Nanobody swaps against a Bathyarchaeota CARD domain-containing protein

The target was a CARD domain-containing protein from an unclassified Candidatus Bathyarchaeota, and the sequence used may be just one domain of it.

Target sequence: MARGERRRLLEGIVVLIRDTTWKCGRVERTVLEFLRNDIKGRGRARIKDMLERLEADGHKRSEFLDAIKRLEKRRIVKIMMPDSA

The binder was a 124-residue nanobody (VHH).

Starting sequence: EVQLVESGGGLVRAGGSLRLSCAASLRFSFSFSQTVGWFRQDPGKEREFVAAIRWEDGSTSYPDSVKGRFTISKDNARNAVYLQMNNLKPEDTAVYYCAVKYNVWPDSTRYRYWGQGTQVTVSS

Backbone model:
């Protein structure tokens, strides 16, 4: 995933649309677990907030962002971006 | 927000047993990426690690001070963690706290969610 795409993803919201862990790695399952435990029960989180709560900084940040994109490609989550491009 | 609630504390004579429980309130479920720990603290002293259970595989760890006397366990169906404390000694007197950390990385050591604590008092 390109560096600029990773930076843009930090401003997005990740939304759970299919509750499955089939063929998911450890980081992907952690993302899904976080969304499942959403305090307001909406199955969504600001990506920035999620990464902070999971201590995903430095190299860990890239690993989580790549995992979120893999989950999106499989239509397990959806990424909602701010209105401006 | 995650809220952890401990119960099962009380007064017991030396040599006795207690079982502590830790339950999560609200919509929180303990899950595979987490480790649940028990800690204890006397007033004016540093918090001491007592037991931990890794949710994914159930592996446990204990310091030498409680090994063989304390057992941590989990119950997936009840979404709860227990600390069975046997052969209690006066030095086990403390406030006991349940806590949760994420264990995604080897260097993740910080417990992020803490309960309010339950008092355990062991009389001689």
């Amino acid at each position: 995933m390109a560096r600029g795409e990773r930076r843009r993803l930090l401003e997005g919201i990740v939304v759970l649309i299919r509750d499955t862990t089939w063929k998911c790695g450890r980081v992907e399952r952690t993302v899904l677990e976080f969304l499942r435990n959403d305090i307001k029960g909406r199955g969504r989180a600001r990506i920035k907030d999620m990464l902070e709560r999971l201590e995903a900084d430095g190299h860990k940040r890239s690993e989580f962002l790549d995992a979120i994109k893999r989950l999106e490609k499989r239509r397990i989550v959806k990424i909602m971006m701010p209105d401006s491009a | 927000e995650v809220q952890l609630v401990e119960s099962g504390g009380g007064l017991v004579r030396a040599g006795g047993s207690l079982r502590l429980s830790c339950a999560a309130s609200l919509r929180f479920s303990f899950s595979f990426s987490q480790t649940v720990g028990w800690f204890r603290q006397d007033p004016g002293k540093e918090r001491e690690f007592v037991a931990a259970i890794r949710w994914e595989d159930g592996s446990t760890s204990y310091p030498d001070s409680v090994k063989g006397r304390f057992t941590i366990s989990k119950d997936n169906a009840r979404n709860a963690v227990y600390l069975q404390m046997n052969n209690l000694k006066p030095e086990d007197t403390a406030v006991y706290y349940c806590a949760v950390k994420y264990n995604v990385w080897p260097d993740s050591t910080r417990y992020r969610y803490w309960g309010q604590g339950t008092q355990v008092t062991v009389s001689s």

The site lay in the helices and loops of two stretches of the target, R26 to G41 and E52 to F64, which mix charged and hydrophobic side chains. Residues are numbered sequentially along each chain, with no antibody numbering scheme.

All structures and binding effects described here were computed, not measured. Each design made one swap in the parent, meaning the best design up to that point. The first parent was the starting nanobody, which could not be placed reliably on the target.

1. Swapping S to A at position 31, in CDR1, left predicted binding about unchanged. The small methyl side chain rested against target E33, but the parent offered no dependable pose for comparison. The swap was not kept.

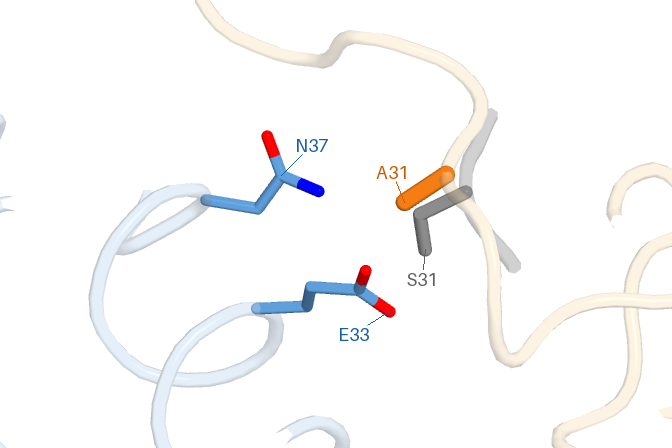
S to A at position 31 near target E33 and N37, with the old side chain gray, the new one orange and target residues blue, as in all close-ups. Dashes in these pictures mark polar contacts in a single prediction; the description keeps to bonds found in a majority of the models.

2. With Y to M at position 113, in CDR3, predicted affinity was lower. A flexible chain replaced an aromatic ring, but neither version had a trustworthy pose, so contacts could not explain the drop. The parent stayed.

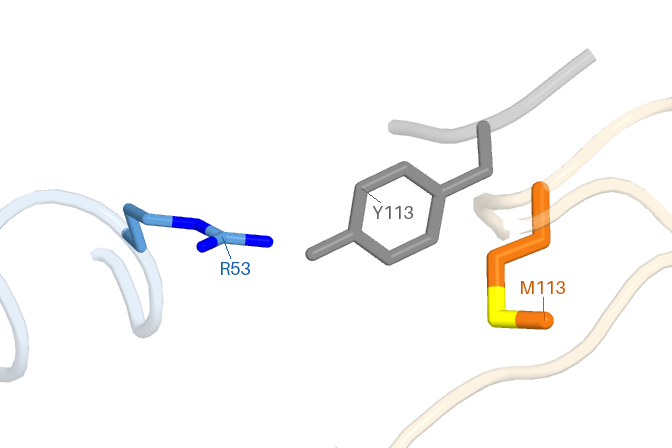
Y to M at position 113, with target R53.

3. Y to S at position 102, in CDR3, was predicted to diminish binding and was dropped. The placement remained uncertain. Serine offers far less surface to bury than tyrosine, which may have mattered.

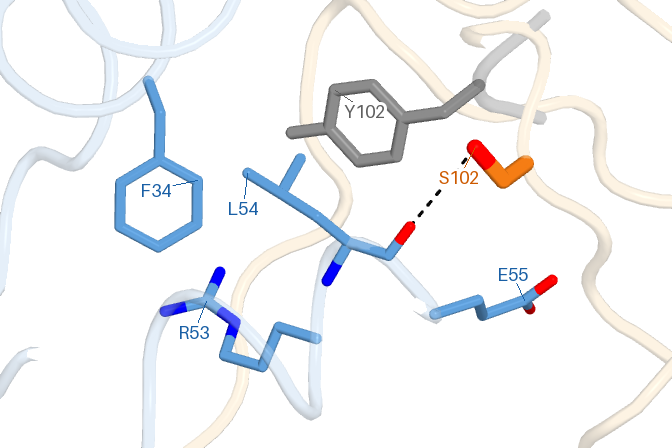
Y to S at position 102, with target F34, R53, L54 and E55.

4. The design with S to T at position 33, in CDR1, was predicted to bind more weakly. Threonine keeps the hydroxyl and adds a methyl group. With both poses unresolved, the cost could not be traced to a contact, and serine was retained.

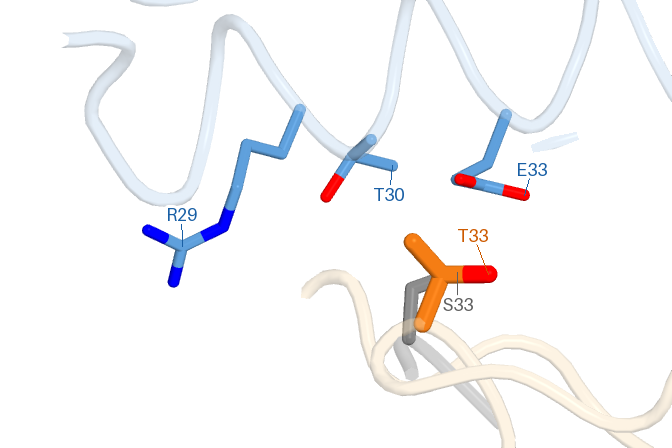
S to T at position 33, with target R29, T30 and E33.

5. After S to W at position 108, in CDR3, predicted binding was essentially unchanged. The tryptophan lay against target L54, K60 and F64, a plausible home for a large ring. Those contacts brought no clear advantage, and the starting nanobody remained the parent.

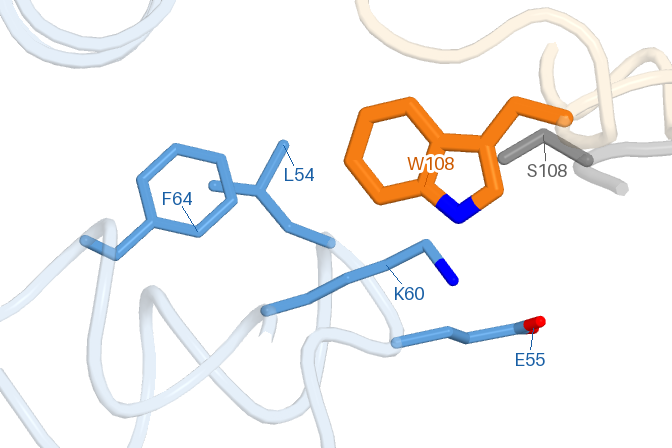
S to W at position 108, with target L54, E55, K60 and F64.

6. R to V at position 112, in CDR3, was predicted to boost binding. Where the parent had no settled pose, V112 sat against target R53 and formed a backbone hydrogen bond with it. Removing a positive charge near that arginine may have helped in this parent, though the hydrogen bond itself did not require a valine side chain. This design became the parent.

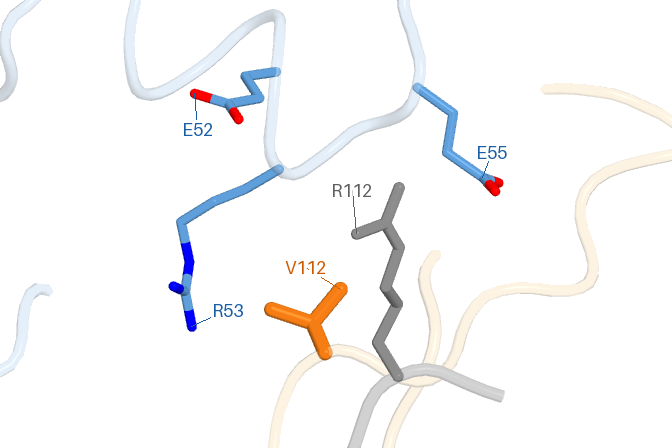
R to V at position 112, with target E52, R53 and E55.

7. Predicted binding improved with W to M at position 105, in CDR3. The tryptophan had leaned on target K60, E63 and F64, whereas the methionine lay against E55. The wider interface shifted too: binder F32 gained target R26 and E33, and binder V104 reached target L54. Binder Y102 and V104 left target T30, and binder S33 lost its backbone hydrogen bond to target E33. The slimmer side chain probably allowed a better overall seating. The swap was carried forward alongside V112.

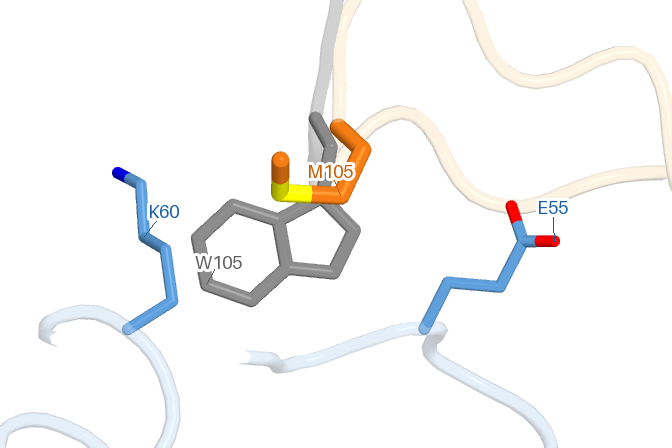
W to M at position 105, with target E55 and K60 and the old binder laid onto the new pose.

8. S to P at position 29, in CDR1, was predicted to diminish binding sharply. The serine had made a backbone hydrogen bond to target N37, and the variant had no reliable pose. Proline restricts the backbone and lacks an amide hydrogen, either of which could have disturbed that contact. It was discarded.

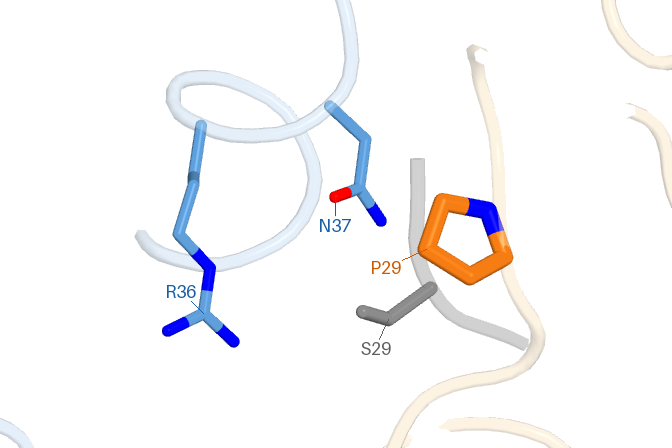
S to P at position 29, with target R36 and N37.

9. With M to F at position 105, the nanobody was predicted to bind more weakly. The ring left target E55 for K60 and E63, much where tryptophan had been. Binder Y102 and V104 returned to target T30, and V104 lost target L54, A56 and K60. A new salt bridge from binder D107 to target K60 did not compensate. Both aromatics thus seemed to favor a poorer seating, and methionine stayed.

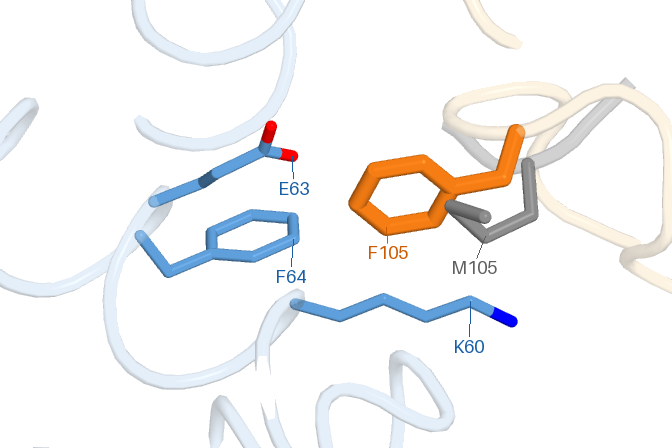
M to F at position 105, with target K60, E63 and F64 and the old binder laid onto the new pose.

10. Predicted affinity was much lower after S to D at position 108. The serine had hydrogen-bonded to target E55, while the aspartate design could not be placed with confidence. Putting a carboxylate beside a glutamate probably turned an attraction into a repulsion. The parent was kept.

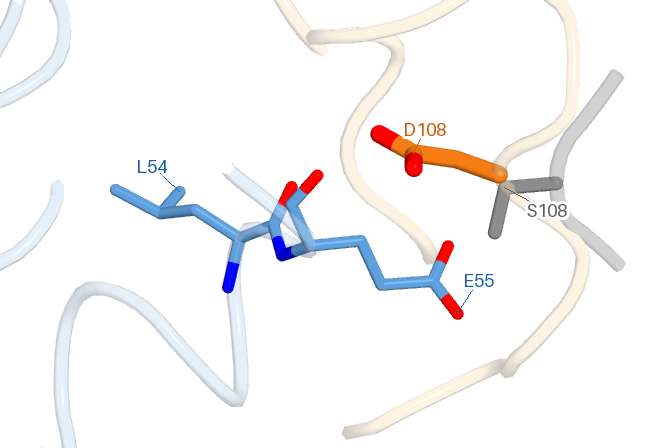
S to D at position 108, with target L54 and E55 and the variant laid onto the parent's pose.

11. Y to R at position 102 greatly reduced predicted binding and was not adopted. The tyrosine had nestled against target F34 and L54, and with arginine no dependable pose remained. A flexible, charged side chain was presumably a poor match for that hydrophobic patch.

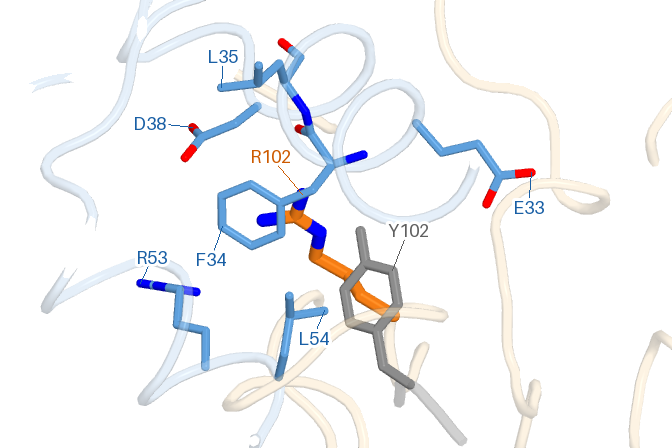
Y to R at position 102, with target E33, F34, L35, D38, R53 and L54 and the variant laid onto the parent's pose.

12. S to T at position 33, now in the parent carrying M105 and V112, was predicted to bind far more weakly. The serine had fitted against target T30, and the variant lost its defined placement. Threonine had now fared badly in two backgrounds, suggesting little room for a branched side chain. It was again set aside.

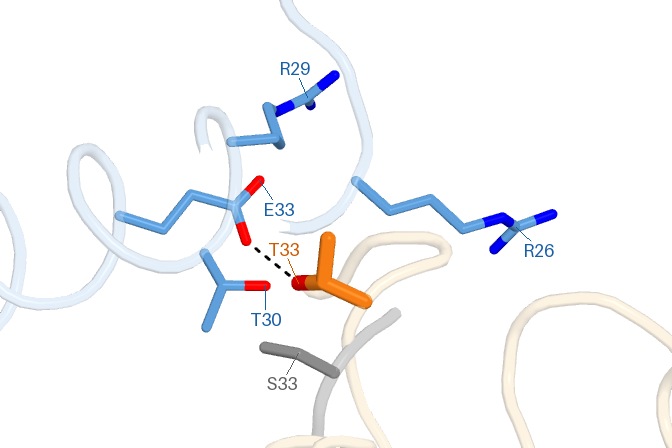
S to T at position 33, with target R26, R29, T30 and E33.

13. Reverting V to R at position 112 left predicted affinity about level. In place of valine's contact with target R53, the arginine made a hydrogen bond to the backbone of target E52 and a salt bridge with E55. With M105 present, either residue apparently found suitable partners, so valine's earlier advantage seemed to depend on its background. The parent kept V112.

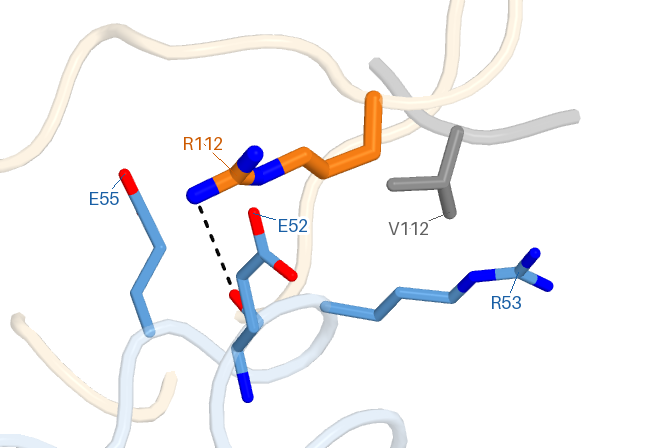
V to R at position 112, with target E52, R53 and E55.

14. E to F at position 56, in CDR2, was predicted to diminish binding severely. The glutamate had formed a salt bridge with target R26, which a neutral ring cannot do, and the variant's pose was uncertain. The lost charge pair was a likely cause, though added bulk may have contributed. Glutamate was retained.

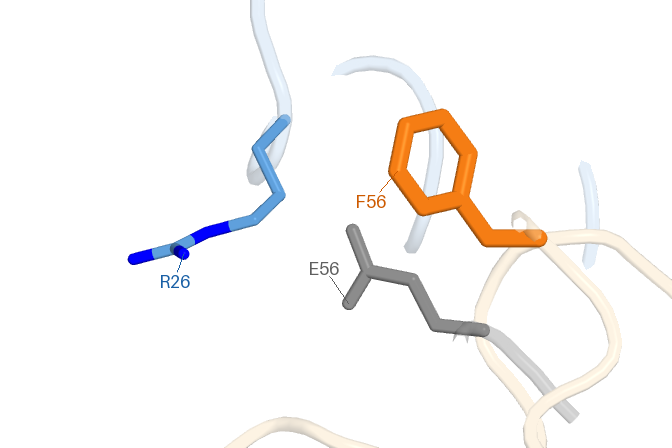
E to F at position 56, with target R26.

15. For S to D at position 29, predicted binding was strongly reduced. As with proline, the pose with a backbone hydrogen bond to target N37 gave way to an unreliable one. Aspartate keeps its amide hydrogen, so the two results together suggested that the loop relied on serine's size or conformational preferences. The parent stood.

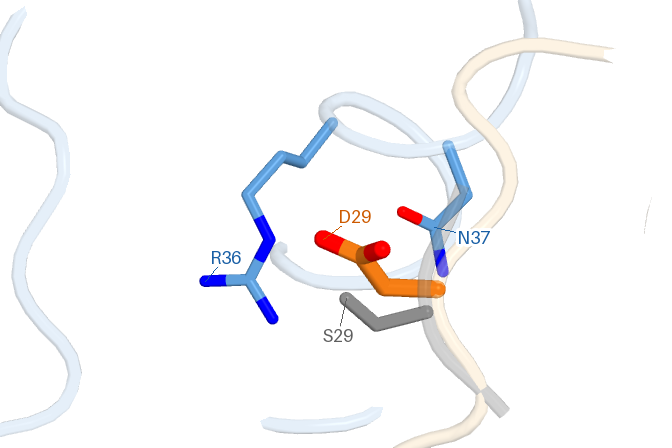
S to D at position 29, with target R36 and N37.

16. The design with Y to F at position 102 was predicted to bind much more weakly and was dropped. Although phenylalanine preserved the ring that had met target F34 and L54, no credible pose emerged. The hydroxyl therefore seemed to matter as well, for reasons the contacts did not reveal.

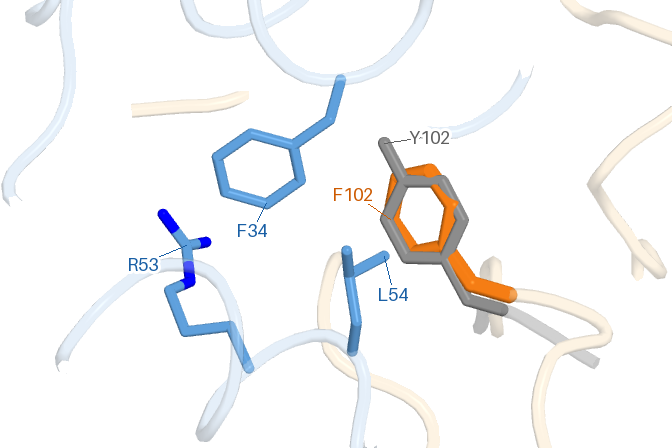
Y to F at position 102, with target F34, R53 and L54.

17. S to D at position 33 gave a far lower predicted affinity. Serine's fit against target T30 was replaced by an ill-defined placement. Like threonine, aspartate is larger than serine, again suggesting tight space, and its charge may have been unwelcome near target E33. Serine stayed.

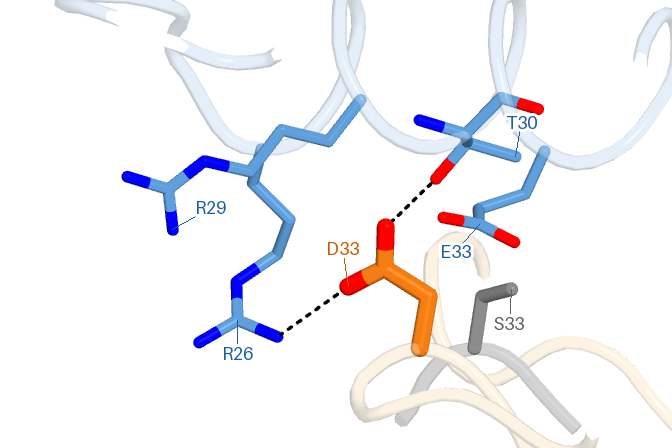
S to D at position 33, with target R26, R29, T30 and E33.

18. Predicted binding was reduced by Y to G at position 113. The tyrosine had only grazed target F34, D38 and R53, and the glycine just brushed I39. Such light contacts explained little. Since methionine had also done worse, the ring may have helped support CDR3. The swap was not kept.

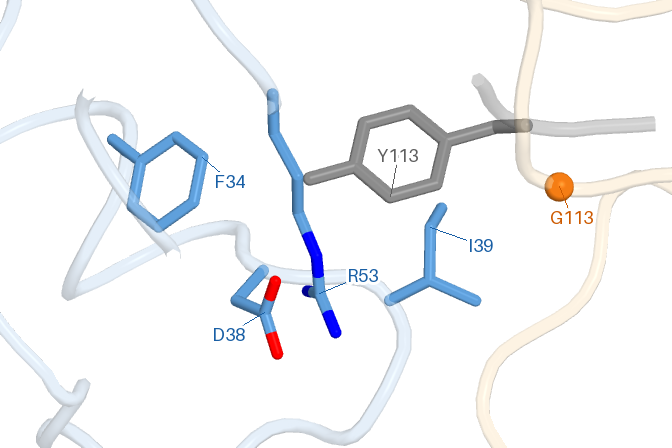
Y to G at position 113, with target F34, D38, I39 and R53.

19. S to N at position 31 was predicted to boost binding greatly. The asparagine stayed against target E33 but lost serine's hydrogen bond to it. The new contacts appeared elsewhere: binder R27 with target G41, binder F32 with target T30, and binder M105 with target H59. The gain may therefore have come from a subtle resettling of the loops, something alanine had shown no sign of achieving in the starting background. This design became the parent.

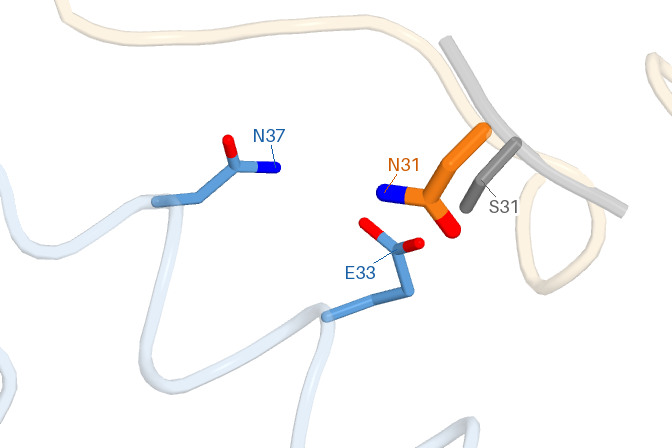
S to N at position 31, with target E33 and N37.

Design 19 was the best overall, carrying S to N at position 31, W to M at position 105 and R to V at position 112. It was predicted to bind far more tightly than the starting nanobody, and its interface was modelled with confidence.

Final sequence: EVQLVESGGGLVRAGGSLRLSCAASLRFSFNFSQTVGWFRQDPGKEREFVAAIRWEDGSTSYPDSVKGRFTISKDNARNAVYLQMNNLKPEDTAVYYCAVKYNVMPDSTRYVYWGQGTQVTVSS

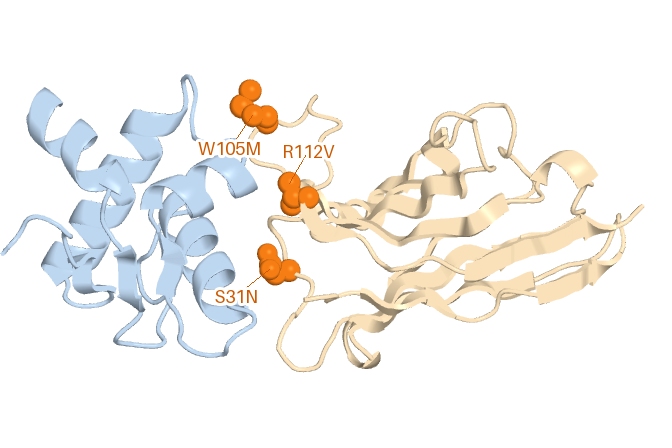
The whole final complex, with the target pale blue, the binder pale orange and side chains that differ from the start as orange spheres.

The predictions favored a binder that covered the target's first stretch with CDR1 and CDR2. In CDR1, that meant serine at 29 with its backbone bonded to target N37, asparagine at 31 against target E33, and a small serine at 33 against target T30. Binder F32, never varied, spread over target R26, R29, T30 and E33. In CDR2, glutamate at 56 paired with target R26, although binder R54 put a like charge nearby.

In CDR3, the models preferred tyrosine at 102 on target F34 and L54, flexible methionine at 105 along target E55, H59 and K60, and serine at 108 hydrogen-bonded to E55. Hydrophobic V104, also never varied, met target L54, A56, K60 and F64. Tyrosine was favored at 113, beside target R53, while 112 accepted valine or arginine once M105 was present.

The predictions argued against proline or aspartate at 29, threonine or aspartate at 33, phenylalanine at 56, large aromatics at 105, an acid at 108, and methionine or glycine at 113. They also disfavored every replacement tried for Y102, even phenylalanine.